A tryptophan near the end of the target chain lay among the loops that formed the binding site, with a second tryptophan, a tyrosine and the terminal leucine offering further nonpolar surface. The target was a GH16 domain-containing protein from Streptomycetaceae, and its partner was an 83-residue minibinder. All structures were computational predictions, and every effect on binding was computed, not measured in an experiment.

Target sequence: MNNWTGCTLTRENWWLSHGIWTFDPPVHIYNGQQGSWASESNGFATGTEGYARFFADNCANPVLNSRSIQVHWNNPYVGSNSYDSNGTDTKFYVPQPAGGGGNNATAEFSAWGL

Starting binder sequence: QLLEELEYSGEDVKDTGKRKYASNPLEIPEALHKFFIENKPPDEFKKAVYDVLDKLQNSKAPIAALIEVKDGKQKVKFYELKQ

The two are predicted to dock like this:
């Protein structure tokens, strides 16, 4: 996830509904930096699905302080991958990620401050 | 080489004649965010500008942005840099 919010993003909560972590989300994503994480299936026919949530502080726009961003990814065993940012504060904008197709998908989220 | 242009014209837009040029990939998002904090356009305009910038950054082509308030309009222009 590319952090263009003008804030420091700090890991708040992260969980999987399917699969296992390849590696966890970073504790911090500083403004202008990219944070990375990955999950994978935990066996046959399971796919992977998860959520990562960050809160904002040290914001260039103080209105954004203490607000949260949440992203969701689903790479199912059967069917198309899906992504959303439901649960994200309305003062942030997290559009659909770039990429994100295939069984070994890389999805690039970008977060912006409104 | 002009790639994209977005503008917002509201009755409350002041024509300041101010311009900001940015060509560094880190500088463009910061300049846009600062501009939006100062001039407070509608969220729909801000989202549209960010959508265009996100597409252009994913193309990996070198770009520049010109941000200006002119003729009662807030304008954002994206240019392709050659080289």
């Amino acid at each position: 996830m590319n952090n263009w919010t003008g804030c420091t993003l700090t890991r708040e909560n992260w969980w999987l509904s399917h699969g296992i972590w390849t590696f966890d989300p970073p504790v911090h994503i500083y403004n202008g930096q990219q944070g990375s994480w990955a999950s994978e299936s935990n066996g046959f026919a399971t796919g992977t699905e998860g959520y990562a949530r960050f809160f904002a502080d040290n914001c260039a726009n103080p209105v954004l302080n203490s607000r949260s961003i949440q992203v969701h990814w689903n790479n199912p065993y059967v069917g198309s991958n899906s992504y959303d940012s439901n649960g994200t504060d309305t003062k942030f904008y997290v559009p659909q990620p770039a990429g994100g197709g295939g069984n070994n998908a890389t999805a690039e989220f970008s977060a912006w401050g409104l | 080489q002009l790639l994209e242009e977005l503008e917002y014209s509201g009755e409350d837009v002041k024509d300041t004649g101010k311009r900001k040029y940015a060509s560094n990939p880190l500088e463009i998002p910061e300049a846009l965010h600062k501009f939006f904090i100062e001039n407070k356009p509608p969220d729909e305009f801000k989202k549209a500008v960010y959508d265009v910038l996100d597409k252009l950054q994913n193309s990996k082509a070198p770009i520049a942005a010109l941000i200006e308030v002119k003729d009662g309009k807030q304008k954002v222009k994206f240019y392709e840099l050659k080289q």

The binder presented two helices. From the first, L26 and P29 met target W4, H33 hydrogen-bonded to the backbone of target T5, and I37 rested on target N61. From the second, Y50 and L53 lay against target W112, K46 and K47 against target L114, and D51 and D54 hydrogen-bonded to target Y93 and S110, respectively. Each mutant was made from, and compared with, the best design so far, called the template.

H33Q/Q57M strengthened the modelled interaction and became the template. In the first helix, glutamine kept the hydrogen bond to the target T5 backbone but gave up histidine's contact with G113. In the second, methionine settled against target W4, which Q57 had only grazed. Binder D43 also gained a salt bridge to target K91. Better cover for the tryptophan was a plausible benefit, although the two changes were not separated.

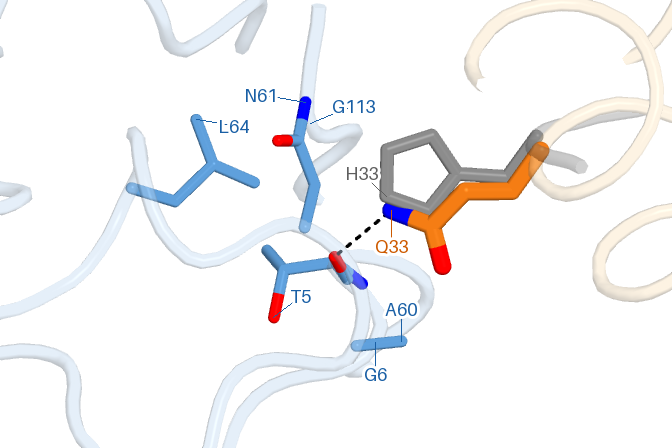
H33Q, with the old side chain in gray, the new one in orange, and target residues including T5, N61 and G113 in blue. Dashes in these pictures mark polar contacts in a single prediction; the discussion ignores those that don't recur across predictions.

E4K/N58K was predicted to bind better and was carried forward. Position 4, in the first strand, stayed clear of the target. At position 58 of the second helix, lysine retained asparagine's contact with target A98 and also reached E108, lying against it and hydrogen-bonding to its backbone. The longer, positive side chain appeared well suited to this acidic neighbor.

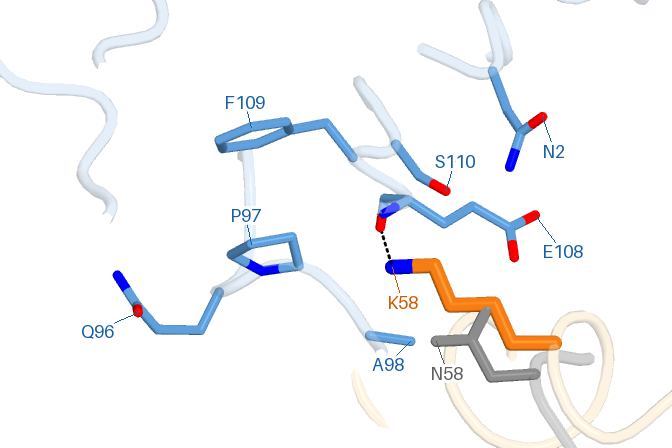
N58K near target A98 and E108.

With Y50K, computed binding fell sharply. The tyrosine, in the second helix, had lain against both W112 and L114 of the target. Lysine still met W112 and made a hydrogen bond to the target G113 backbone, but lost L114. This single change suggested that a polar bond could not replace a broad ring spanning the nonpolar patch.

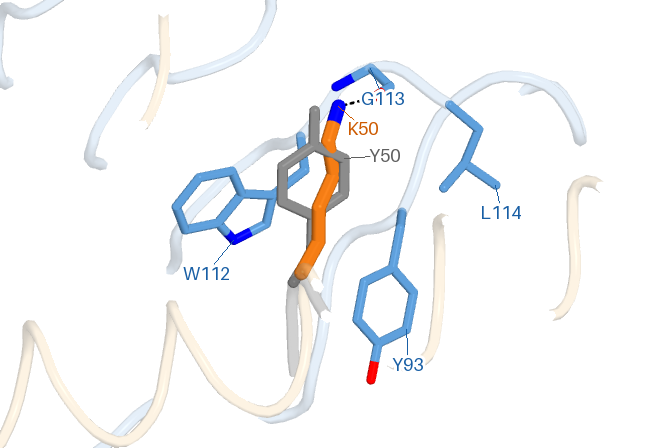
Y50K beside target Y93, W112, G113 and L114.

A22V was computed to be favorable and joined the template. Neither residue at this second-strand position made lasting contact with the target, so the interface offered no explanation. Valine's preference for strands may have helped the binder's own fold.

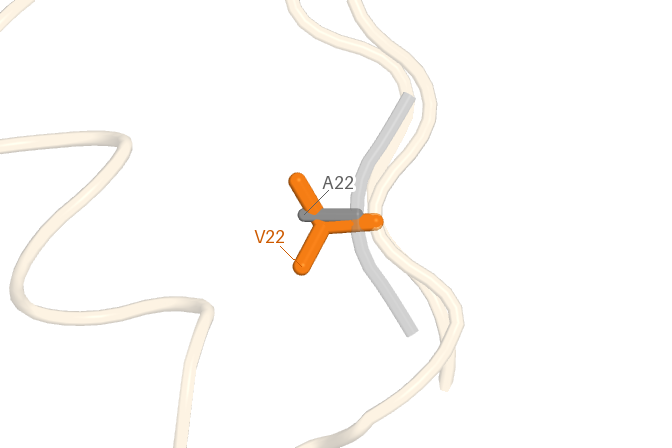
A22V, with no target residue close enough to be drawn.

L26I/D54E/K60R weakened the modelled interaction. Glutamate preserved the hydrogen bond to target S110 but lost aspartate's contacts with P95 and W112, perhaps because it was too long to sit snugly. The faint contacts of binder L26 with target W4 and of binder K60 with target E108 vanished. Binder K58 traded its backbone hydrogen bond for a salt bridge to E108, and the D43 salt bridge was lost.

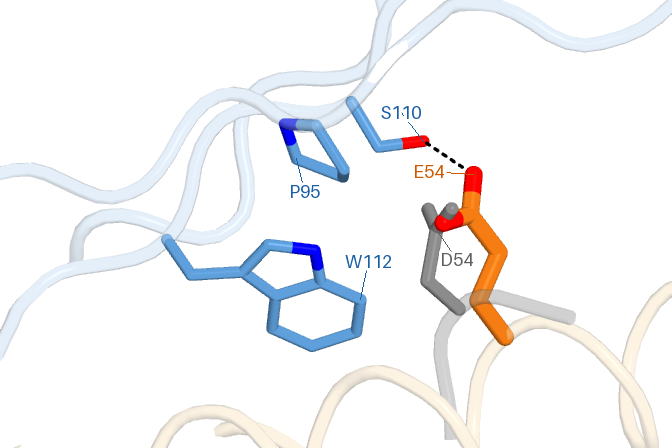
D54E among target P95, S110 and W112.

K47I/D54L/K58D was predicted to bind much worse. Isoleucine met target Y93 and L114 just as K47 had. Leucine, however, could not hydrogen-bond to target S110 and only brushed the surrounding residues, while D58 put a negative charge beside target E108 in place of lysine's contacts. The lost bonds and the repulsion probably both contributed.

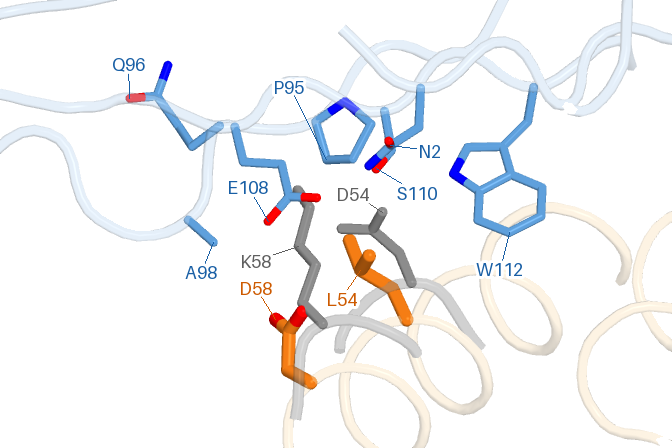
K58D and D54L near target P95, A98, E108, S110 and W112.

D54A/K58I/K60G also brought a steep drop in computed binding. Alanine lost target S110 and P95 and scarcely reached W112. Isoleucine kept target A98 but not E108, and glycine removed the loop's slight contact with E108. The D43 salt bridge disappeared too. Since no repulsive charge was introduced, the loss of polar anchors seemed a sufficient explanation.

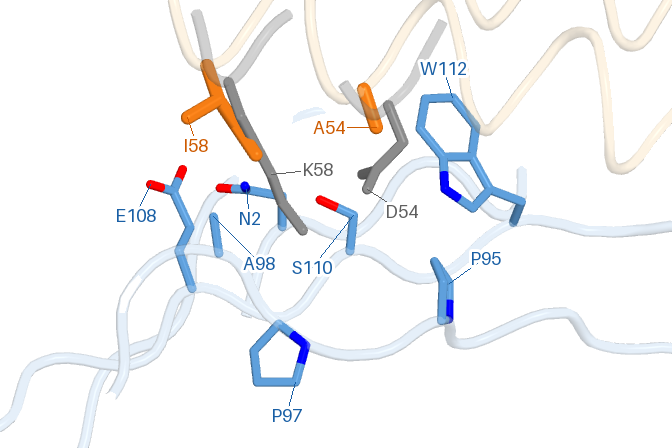
K58I and D54A near target P95, A98, E108, S110 and W112.

P29F was computed to be unfavorable. Like proline, phenylalanine lay against target W4 and W112, and it added N31, so lost contacts did not account for the result. The compact proline may have fitted the tryptophans better or helped shape the first helix.

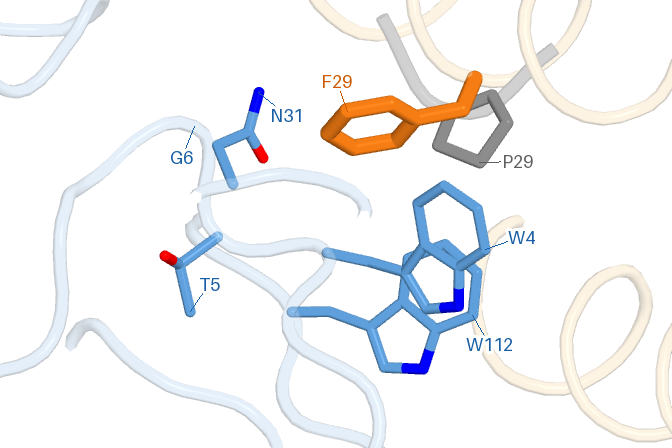
P29F beside target W4, N31 and W112.

P41V/A61I lowered computed binding. Both positions were in binder loops and had no persistent contact with the target before or after. Any cause was presumably indirect, such as altered loop geometry.

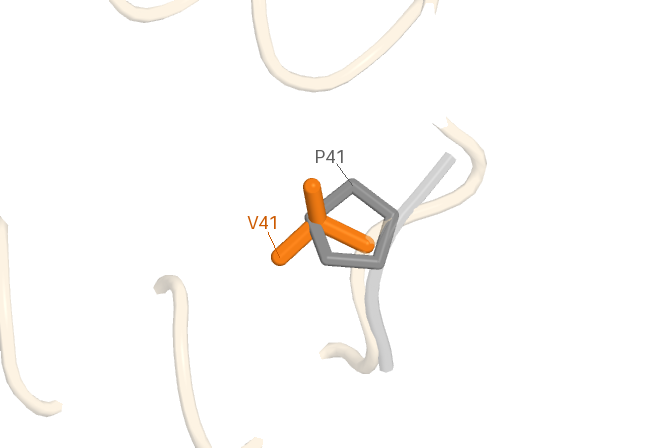
P41V, with no target residue within drawing range.

I37L left predicted binding essentially unchanged and was not retained. Leucine rested on target N61 as isoleucine had, suggesting that this first-helix position was indifferent to where the side chain branched.

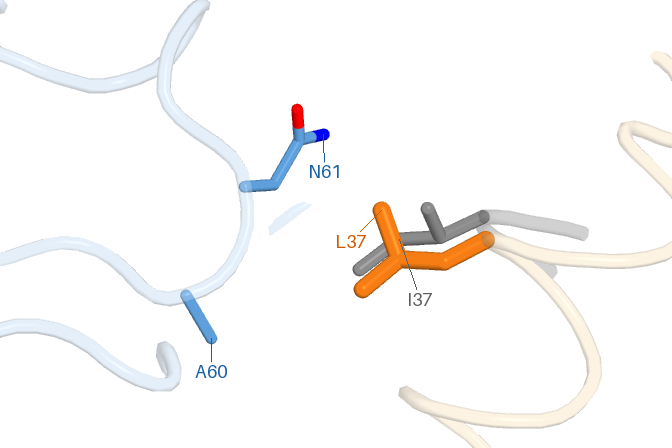
I37L next to target A60 and N61.

For L53A/D54E/M57E, the modelled interaction was far weaker. Alanine no longer reached target W112, E54 again kept the S110 bond while losing P95 and W112, and E57 left W4. Binder K58 also lost its hydrogen bond to target E108. Together the changes withdrew much of the second helix from both tryptophans, the likely source of the penalty.

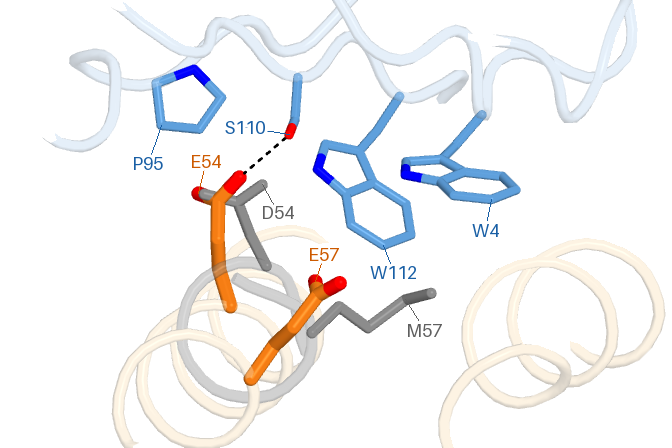
D54E and M57E with target W4, P95, S110 and W112.

I37L/D51S made little difference to computed binding, and the template stood. Leucine met target A60 as well as N61. Serine stayed against target Y93 but lacked aspartate's hydrogen bond. As I37L alone had been neutral, that bond appeared dispensable.

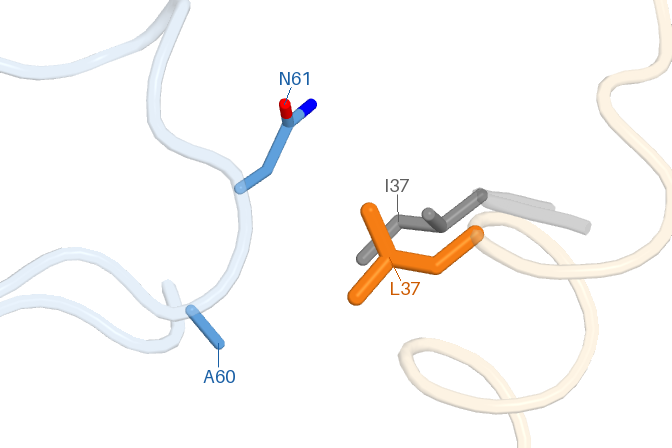
I37L alongside target A60 and N61.

L26Y/K46R was predicted to bind about as well as the template and was set aside. Tyrosine made fuller contact with target W4 than leucine had. Arginine, like lysine, lay against target L114 and near the positive K91, but lost the hydrogen bond to the L114 backbone. The effects were either small or offsetting.

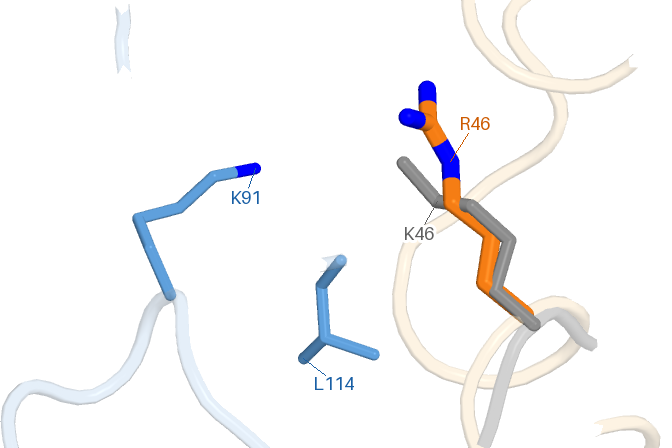
K46R near target K91 and L114.

With M57L/L66E/Q74L, computed binding went up, and all three changes entered the template. Methionine had met only target W4, whereas leucine engaged both W4 and W112. In this model, binder D54 also hydrogen-bonded to W112. Bridging the two rings was an attractive explanation, although the strand changes at 66 and 74, both away from the target, could have contributed indirectly.

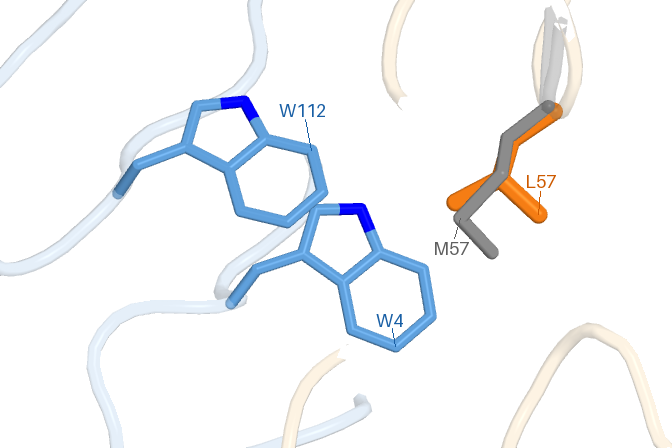
M57L with target W4 and W112.

Q33H/D54I was computed to be strongly unfavorable. The restored histidine touched target G113 but this time made no bond to the T5 backbone. Isoleucine remained against target W112 while losing P95 and the hydrogen bonds to S110 and W112. Binder L57 slipped off target W4 and the D43 salt bridge broke, suggesting that the disturbance spread across the interface.

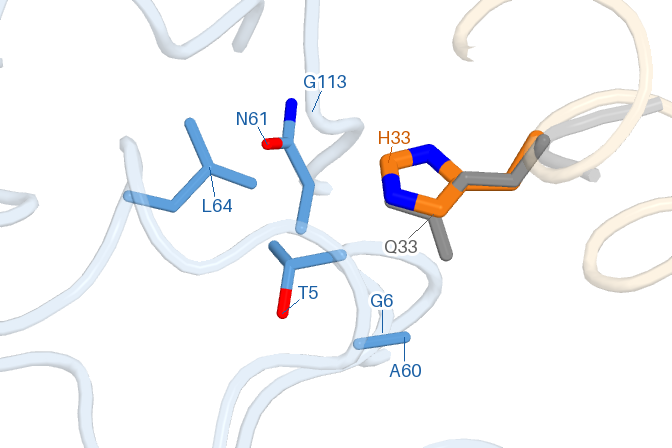
Q33H near target T5, N61 and G113.

D43N/D51E/K58Q weakened the modelled interaction greatly. Asparagine kept target L114 but, being neutral, lost the salt bridge to K91. Glutamate touched target Y93 without hydrogen-bonding, and glutamine held A98 but released E108. Given the earlier tolerance of D51S, the charges removed at the two ends of the second helix were the likelier causes.

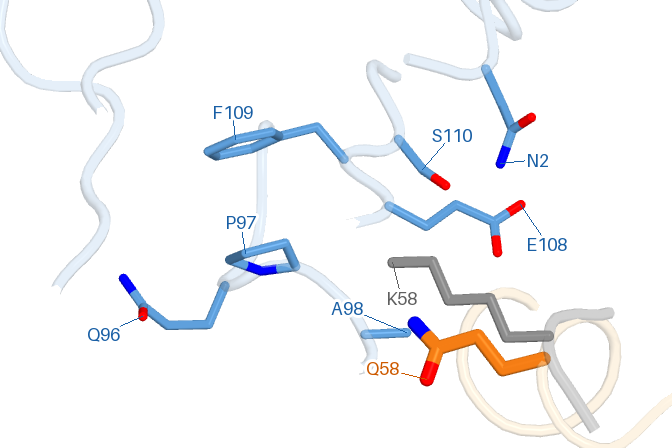
K58Q near target A98 and E108.

E5V/Q33R/A61S had no appreciable effect on predicted binding and was not adopted. Binder positions 5 and 61 remained off the interface. Arginine hydrogen-bonded to the backbone of target W4 instead of T5 and lay against G6, which may have offset the reduced contact of binder D54 and L57 with target W112.

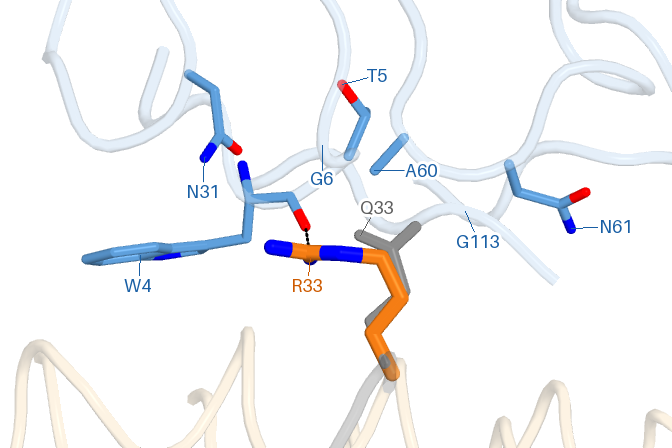
Q33R beside target W4, T5 and G6.

Q33L/D43L/L53Y sent computed binding down markedly. The leucines could supply neither the hydrogen bond to target T5 nor the salt bridge to K91, although L43 still touched L114. Tyrosine met target W112 as L53 had, but binder D54 lost its bond to that residue and L57 lost target W4. Missing polar partners and crowding by the larger ring were both possible causes.

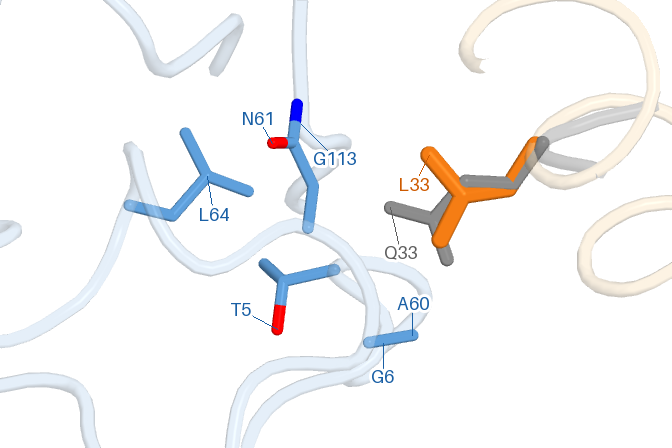
Q33L near target T5, G6, A60 and G113.

K47L/D54F was predicted to bind far worse. Leucine preserved the contacts with target Y93 and L114. Phenylalanine touched the same target residues as aspartate, P95, S110 and W112, but made no hydrogen bonds. Binder L57 also lost target W4 and K58 lost E108, as though the bulky ring had displaced the end of the helix.

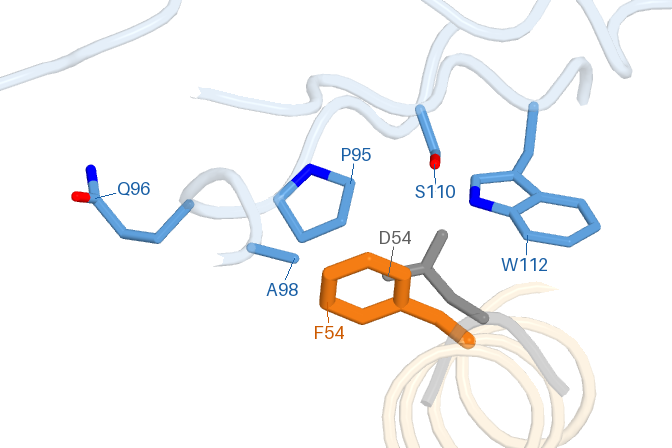
D54F among target P95, S110 and W112.

The best design overall was therefore the M57L/L66E/Q74L mutant, which differed from the start by E4K/A22V/H33Q/Q57L/N58K/L66E/Q74L. It was predicted to bind far better than the starting binder, and its interface was modelled with confidence.

Final binder sequence: QLLKELEYSGEDVKDTGKRKYVSNPLEIPEALQKFFIENKPPDEFKKAVYDVLDKLLKSKAPIAAEIEVKDGKLKVKFYELKQ

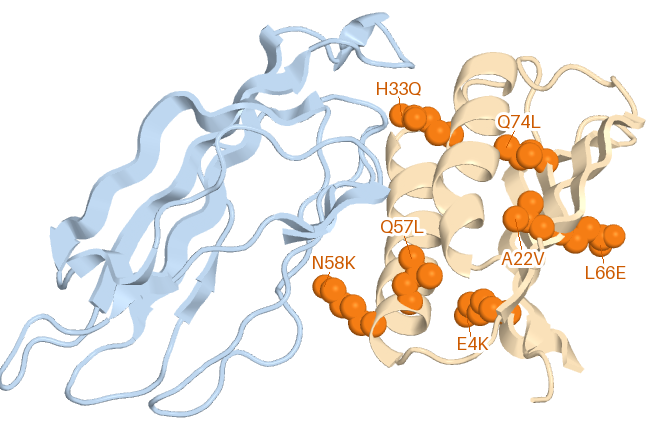
The whole final complex, with the target in pale blue, the binder in pale orange and the side chains that differ from the start as orange spheres.

The predictions favored a binder that covered target W4, W112 and L114 with well-fitted, largely nonpolar side chains: proline at 29, tyrosine at 50, and leucines at 53 and 57. Around this patch they favored an aspartate at 54 for target S110 and W112, a lysine at 58 for E108, an aspartate at 43 for K91, and a hydrogen-bond donor such as glutamine or arginine at 33 for the backbone of target W4 or T5. Every mutant that replaced D54, K58 or D43 was computed to bind worse, though each carried other changes too. Binder positions 26, 37, 46 and 51 appeared more forgiving. The models argued against putting nonpolar residues in place of the polar anchors, lengthening D54, enlarging P29, exchanging Y50 for lysine, or placing acids against target W4 or E108.